# Minibinder variants against a DUF2845 protein

The target is a DUF2845 domain-containing protein from Pseudomonadota.

Target sequence: MNRLSRPIFLLGLLALISTASAMDLQRCNGRVLKLGDWASEAPRLCGAPFHVDRWQEIAYVDLDAHRSLRQRIEWNEAYFDLGEGSLLFRVRSRQGRIVAIDTLERRGGPAQPGDCSLAALKRSQSVGEVVHRCGLPAQRIDLGVALVDQRGHGEEAKDLRHQQWLYSAGGNETLVIELHEGRLVRAGLR

Starting minibinder: SKEKSKNKIIEKIKILKKLPLSRSERERAADQIYEAIRELFDNYEDIEYKERSYLLYQAEKFAYR

Folding the sequences together gives this model.
């Protein structure tokens, strides 16, 4: 018997794949920050972020077969700590509108300030966790940009925020963090 | 081996690109890919910038789609 709803059976099968939904909102001091809000609502409701990444990219929007808009897309990722008992979170904005809110520190629990060991960093996933644990680096090294084909509009440089951050680790050792798109992708002592 | 581990990551990305993932499912899959890349980089310190950039860019293309 087909109940005209084949998606019901597919949803039953997909339940084995994933049961969690994305964060669509975040509570801050009894107020609610949600997707689609202006990016300025985040610091207004949740307090000053402890770290912010800003970058730009070029996107093309075709108007018709012969014309396109070349847009400068403004991106913002802000990292927040609401204090004891809360997880760190990140608010990502595109053209001034919040498009994602993500809880950080899914691995191994919340980051503790001052816990800037190699082992703790290898459990960390984001630049926010790095800043929260370690503070500002002594040196930042930009590793370059990508050239991205714009589907018939030529190539544009895209800043993927591929960087090394250097911290003094005592003695002659240096802790080297490699970041890509705000993610911690490598950590080691030199 | 280093090449076997790299090929596993690329193959996983290829499979995941074909699935109709929700936003939350895509983010979790992206986290898993980045975790595998980090483990690869931890286990093989001699991976050069060109190869690191290639793997990271493949993960980024998946994550933002």
């Amino acid at each position: 018997m087909n109940r005209l709803s084949r998606p019901i059976f597919l949803l039953g099968l997909l339940a084995l794949i994933s049961t969690a939904s994305a964060m669509d909102l975040q509570r801050c001091n009894g107020r609610v920050l949600k997707l689609g809000d202006w990016a300025s609502e985040a610091p207004r409701l949740c307090g000053a972020p402890f770290h912010v990444d800003r970058w730009q990219e070029i996107a093309y929007v075709d108007l018709d077969a012969h014309r396109s808009l070349r847009q400068r897309i403004e991106w913002n990722e802000a990292y927040f700590d609401l204090g004891e008992g809360s997880l760190l979170f990140r608010v990502r904005s595109r053209q001034g509108r919040i498009v994602a809110i993500d809880t950080l520190e899914r691995r191994g629990g919340p980051a503790q300030p001052g816990d800037c060991s190699l082992a703790a960093l290898k459990r960390s996933q984001s630049v926010g966790e790095v800043v929260h644990r370690c503070g500002l680096p002594a040196q930042r090294i930009d590793l370059g940009v990508a050239l991205v084909d714009q589907r018939g509009h030529g190539e544009e440089a895209k800043d993927l925020r591929h960087q090394q951050w250097l911290y003094s680790a005592g003695g002659n050792e240096t802790l080297v963090i490699e970041l890509h798109e705000g993610r911690l992708v490598r950590a080691g002592l030199r | 081996s280093k090449e076997k581990s790299k090929n596993k990551i690329i193959e996983k990305i290829k499979i995941l690109k074909k699935l109709p993932l929700s936003r939350s499912e895509r983010e979790r899959a992206a986290d898993q890919i980045y975790e595998a890349i980090r483990e690869l980089f931890d286990n093989y310190e001699d991976i050069e910038y060109k190869e690191r950039s290639y793997l990271l860019y493949q993960a980024e293309k998946f994550a933002y789609r």

All structures and binding changes here are a computational model's predictions, not experimental observations.

## Binder helices 2 and 3

The first variant, E27S+E60P, has a positive predicted effect and becomes the baseline. Binder Glu27 (helix 2) lay near target Asp102, and Glu60 (helix 3) near target Glu181. Neither replacement keeps a lasting contact. Relief of like-charge repulsion may outweigh the loss of Glu60's salt bridge to target Lys158. The pose also shifts, bringing binder Tyr34 into a hydrogen bond with target His180.

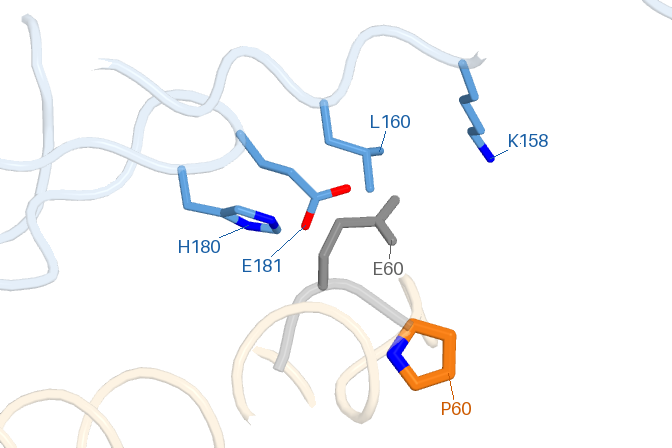
E60P, with the old side chain in gray, the new one in orange, and target Lys158, Leu160, His180 and Glu181 in blue. Dashes in these pictures mark polar contacts in a single prediction; the discussion ignores those that don't recur across predictions.

With R38M+F41W, predicted binding is much weaker, and the model cannot place the binder reliably. In helix 2 of the baseline, Arg38 hydrogen-bonds to the target backbone at Leu121, Lys122, Ser124 and Leu184, while Phe41 rests against target Arg186. Methionine cannot donate those bonds, and tryptophan may be too bulky.

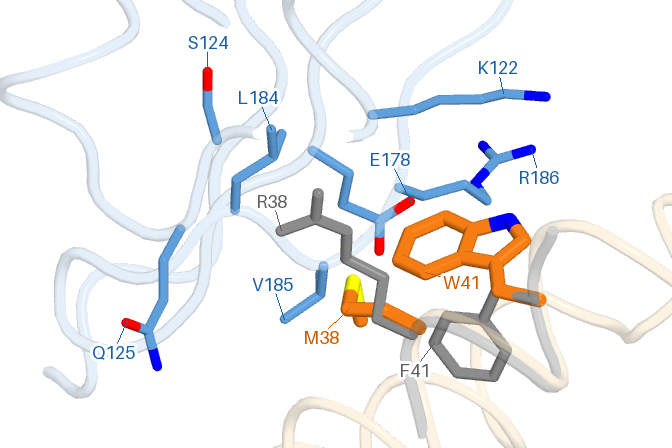
R38M+F41W laid onto the earlier design's pose, near target Lys122, Ser124, Leu184 and Arg186.

R38V+F41D is far inferior by the score, also without a dependable pose. Valine lacks arginine's reach and hydrogen-bond donors. Aspartate might seem a match for target Arg186, but it gives up the ring that lay against that residue. Either loss could be responsible.

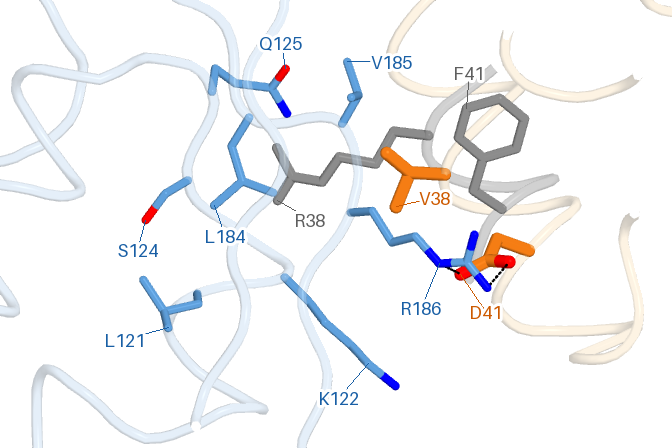
R38V+F41D beside target Leu121, Lys122, Ser124, Leu184 and Arg186.

K8E+P60A+Y64H is expected to be a much stronger binder and is carried forward. None of the old residues held a steady contact, and Glu8 in helix 1 still has none. In helix 3, Ala60 now touches target Glu181 and His64 hydrogen-bonds to it, in a shifted pose. Replacing proline probably also steadies the helix, though the contributions cannot be separated.

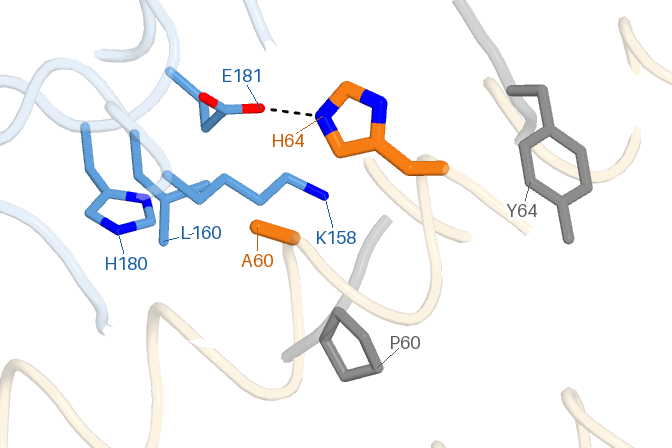
P60A+Y64H near target Lys158, Leu160, His180 and Glu181.

## Helix 2 and its neighbours

K12L+R38K is more likely to bind, by the model, and becomes the baseline. In helix 1, Leu12 meets the hydrophobic target residues Phe9 and Leu13, where lysine had no stable contact. Lys38 gives up the bonds to target Leu121 and Leu184 but keeps those to the Lys122 and Ser124 backbone, so a long cationic donor seems to suffice. Binder Arg28, Ala29 and Glu35 also gain contacts with target Ala20, Ile17 and Gln125, respectively.

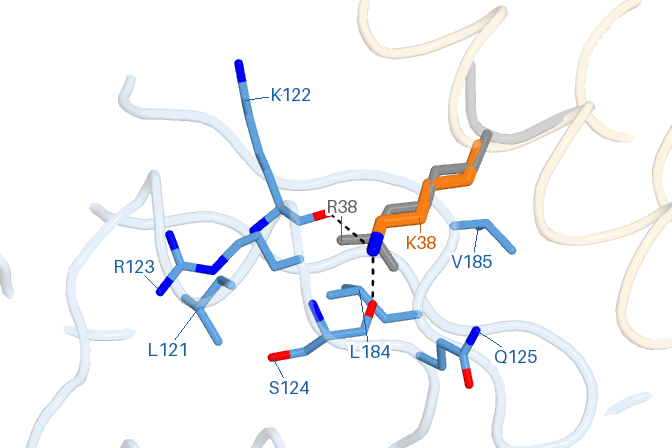
R38K among target Leu121, Lys122, Ser124, Leu184 and Val185.

The predicted effect of L12F+D31N is negative. Phe12 loses leucine's contacts with target Phe9 and Leu13, so a larger hydrophobic group is no automatic substitute. In helix 2, Asn31 reduces the salt bridge with target Arg183 to a hydrogen bond. The pose shifts, and either mutation could contribute.

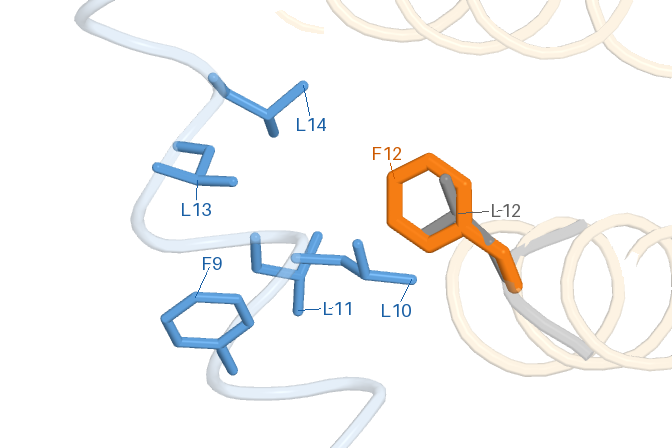
L12F beside target Phe9, Leu10, Leu13 and Leu14.

Y34H+E45Q+L56I is much less likely to bind, by the model, which finds no convincing arrangement. Binder Tyr34 hydrogen-bonded to target His180 and covered Arg183 and Val185, while Leu56 in helix 3 fitted against target His162, His180 and Val185. A shorter ring and a differently branched side chain may spoil this shared patch. Loop residue Glu45 bonded to target Arg186 through its backbone, which glutamine could in principle still do.

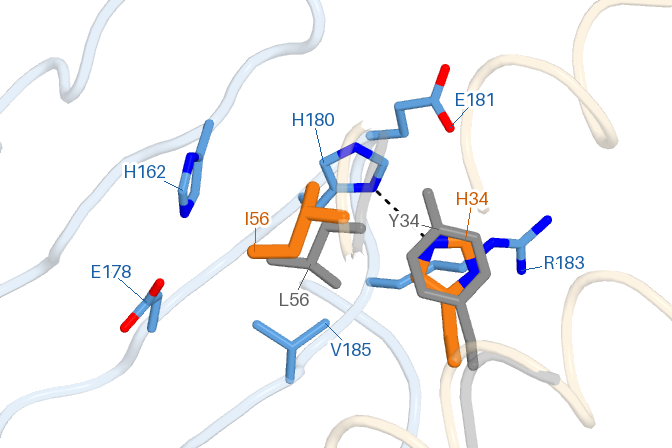
Y34H+L56I around target His162, His180, Arg183 and Val185.

Predicted binding is stronger with D42F, which joins the baseline. Asp42 in helix 2 only grazed target Lys122, whereas phenylalanine lies against Lys122, Arg186 and Ala187. This mutation stands alone, so the gain belongs to it. The likely reason is that lysine and arginine have long hydrocarbon stems that an aromatic ring can cover.

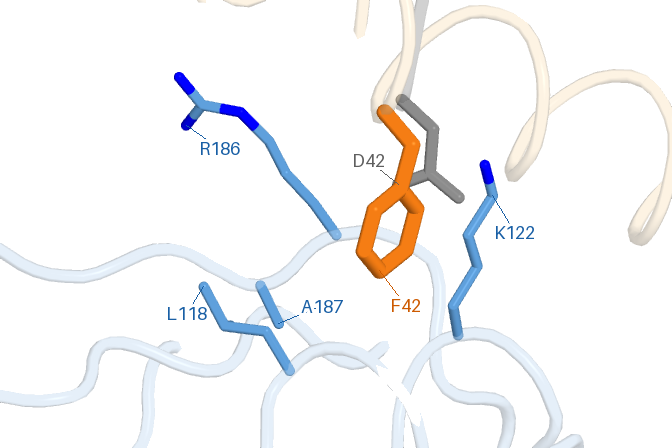
D42F beside target Leu118, Lys122, Arg186 and Ala187.

## The target's strands and nearby loops

L21Y+A60E has a strongly negative predicted effect. Binder loop position 21 stays clear of the target with either residue. Glu60 restores the salt bridge to target Lys158 but again puts an acid beside Glu181, and binder His64 loses its hydrogen bond there. As with the first variant, that salt bridge seems not to repay the repulsion.

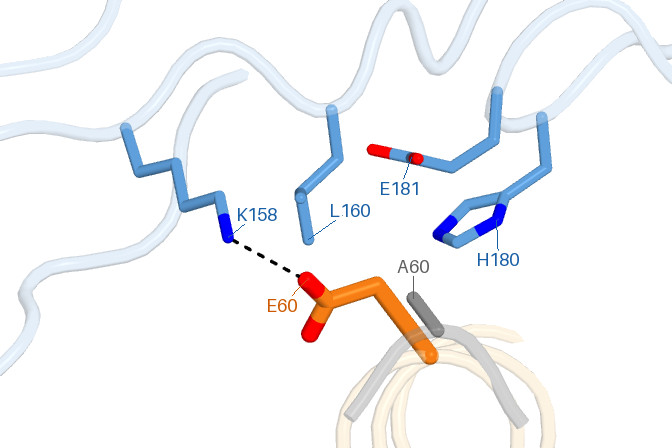
A60E near target Lys158, Leu160, His180 and Glu181.

D31E+Q32H+R52Y is expected to be a far weaker binder. Glu31 trades target Arg183 for Arg90 and approaches the like-charged Asp102, while His32 gains a contact with target Leu16. In helix 3, Tyr52 touches target Glu178, Val185 and Arg186 but cannot form arginine's salt bridge to Glu178. Binder Phe42 and Glu45 also lose hold of Arg186. The original charge pairings appear to suit this surface better.

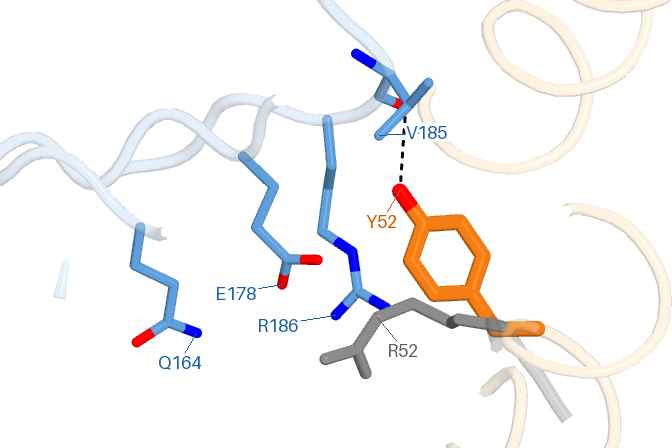
R52Y beside target Gln164, Glu178, Val185 and Arg186.

For E39K+R52H, predicted binding is also much weaker. Position 39 in helix 2 has no lasting contact before or after. His52 touches target Val185 and Arg186, but the Glu178 salt bridge disappears again, and binder Phe41 loses its contacts. Arg52 seems worth keeping despite the nearby positive charge of target Arg186.

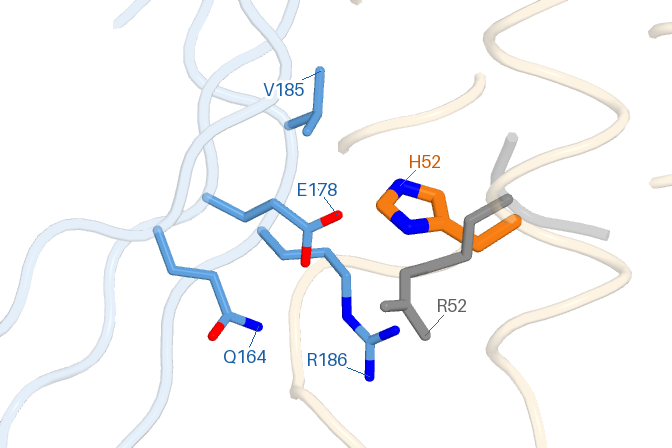
R52H with target Gln164, Glu178, Val185 and Arg186.

By the score, E35S+L56Q is far inferior. Ser35 in helix 2 scarcely reaches target Gln125, which glutamate lay against. Gln56 gains a hydrogen bond to target His162 and still touches His180, but leaves Val185. A polar bond may be poor compensation for leucine's nonpolar fit.

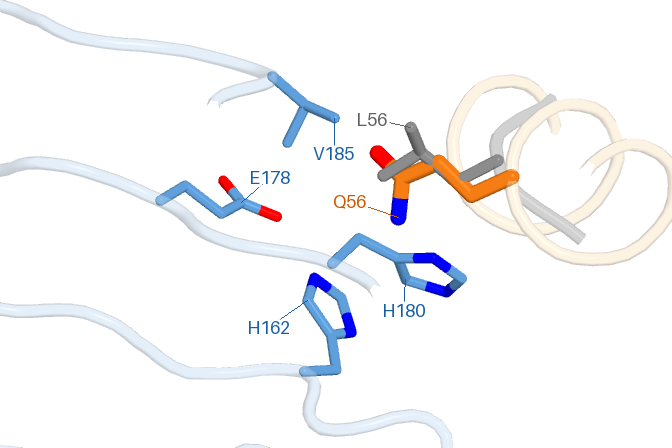
L56Q among target His162, Glu178, His180 and Val185.

The model rates L21K+K38Q much less likely to bind. Binder position 21 again stays off the target. Gln38 hydrogen-bonds to the target backbone at Ser124 and Leu184, but loses the bond to Lys122 and carries no charge. Backbone carbonyls here may prefer a cation, although an indirect effect of replacing Leu21 cannot be excluded.

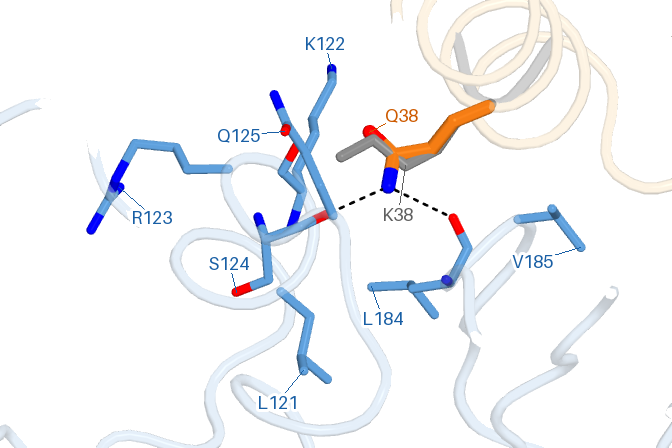
K38Q near target Lys122, Ser124, Leu184 and Val185.

L19M+L56A has a large negative predicted effect. Met19, in a binder loop, gains a contact with target Leu14. Ala56, however, reaches only target His180, leaving His162 and Val185, and binder Tyr49 loses its hydrogen bond to the target's Leu143 backbone. Alanine probably underfills the space leucine occupied.

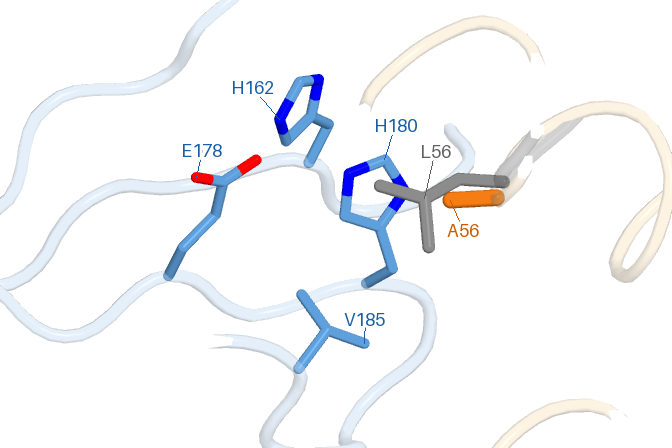
L56A beside target His162, Glu178, His180 and Val185.

## Edges of the interface

Y49E+A60S+H64Y, all in helix 3, is inferior by the score. Glu49 exchanges tyrosine's contacts with target Leu143 and His162 for a salt bridge to Arg186, and Ser60 keeps only target Leu160. Tyr64 finds a broad patch including target Trp55, Glu77 and Arg92. Meanwhile, binder Phe41 and Glu45 lose target Arg186, and Arg52 loses its salt bridge to target Glu178. New peripheral contacts apparently do not offset these central losses.

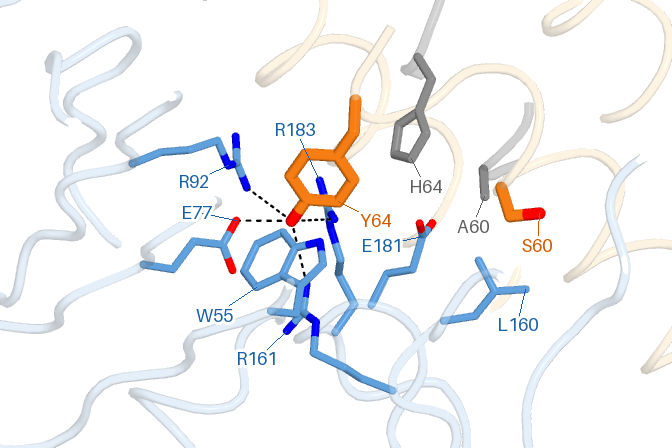
A60S+H64Y with target Trp55, Glu77, Arg92, Leu160 and Glu181.

Predicted binding falls sharply with R28F+Y34E. Arg28 in helix 2 hydrogen-bonded to the target backbone at Ile17, Ser18 and Ala20, whereas phenylalanine only leans on target Leu14. Glu34 gains a salt bridge to target Arg183 but abandons His180 and Val185. Both losses plausibly matter.

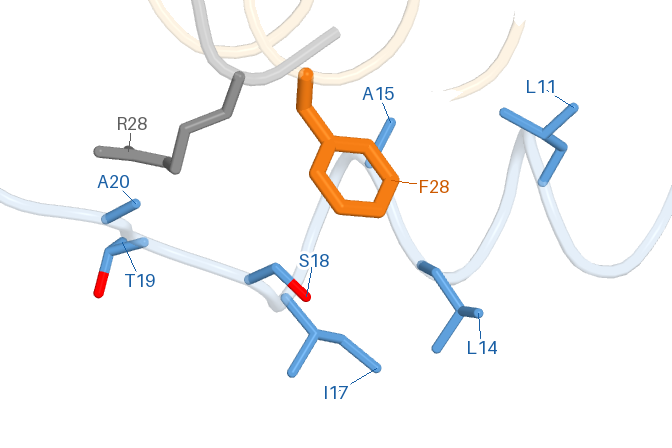
R28F near target Leu14, Ile17, Ser18 and Ala20.

R28L+L56Y is expected to bind much more weakly. Leu28 touches target Ile17 but cannot make arginine's hydrogen bonds. Tyr56 keeps leucine's partners, so its own contacts reveal no defect. Its bulk may disturb the neighbours, since binder Phe41 loses target Val185 and Phe42 loses target Arg186.

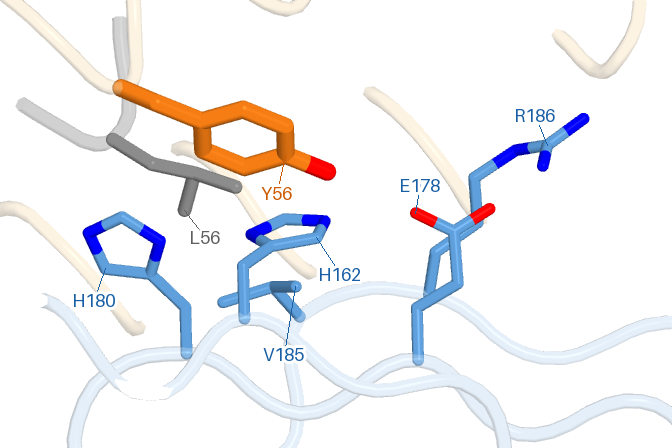
L56Y among target His162, His180, Val185 and Arg186.

E39R+F42Q gives weaker predicted binding. Arg39, like the glutamate it replaces, has no persistent partner. Gln42 keeps target Lys122 but loses Arg186 and Ala187, and binder Glu45's backbone bond to Arg186 goes too. This agrees with the benefit of the ring introduced by D42F.

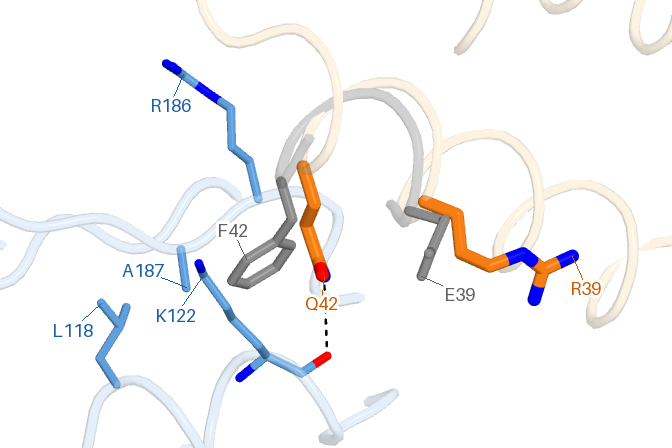
E39R+F42Q with target Leu118, Lys122, Arg186 and Ala187.

## What this target wants from a binder

The best design is the baseline established by D42F, carrying K8E+K12L+E27S+R38K+D42F+E60A+Y64H relative to the start. Its predicted binding is much stronger than the starting design's, and its interface is modelled with confidence.

Final sequence: SKEKSKNEIIELIKILKKLPLSRSERSRAADQIYEAIKELFFNYEDIEYKERSYLLYQAAKFAHR

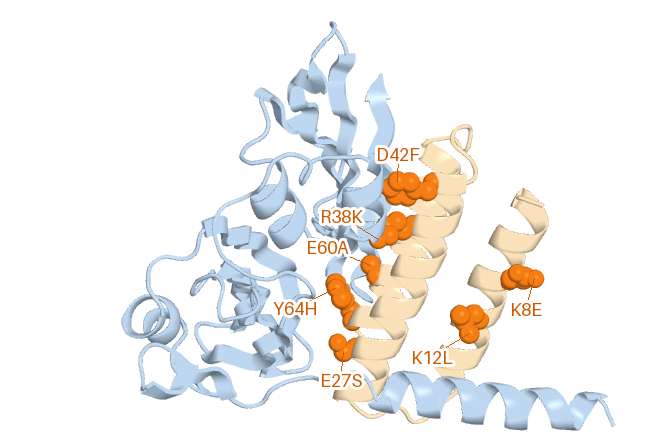
The final complex, with the target in pale blue, the binder in pale orange, and side chains that differ from the start as orange spheres.

The predictions favor an interface carried by binder helices 2 and 3. Only Phe42 was tested alone, so the other preferences are inferred from combined mutations.

In helix 2, they favor long cationic donors facing the target backbone: arginine at 28 for Ile17, Ser18 and Ala20, and lysine or arginine at 38 for Lys122 and Ser124. Binder Asp31 pairs with target Arg183. Aromatic rings at binder positions 34, 41 and 42 cover the target stretch from His180 to Ala187.

In helix 3, they favor Tyr49 against target Leu143 and His162, Arg52 paired with target Glu178, and medium-sized, nonpolar Leu56 against target His162, His180 and Val185. Small, neutral Ala60 and hydrogen-bonding His64 suit the surroundings of target Glu181.

The predictions argue against acids beside target Asp102 or Glu181, neutral replacements at binder positions 28, 38 and 52, and changes in size, shape or polarity at 56. They also discourage trading a well-seated aromatic ring for a salt bridge, even where the target offers the opposite charge.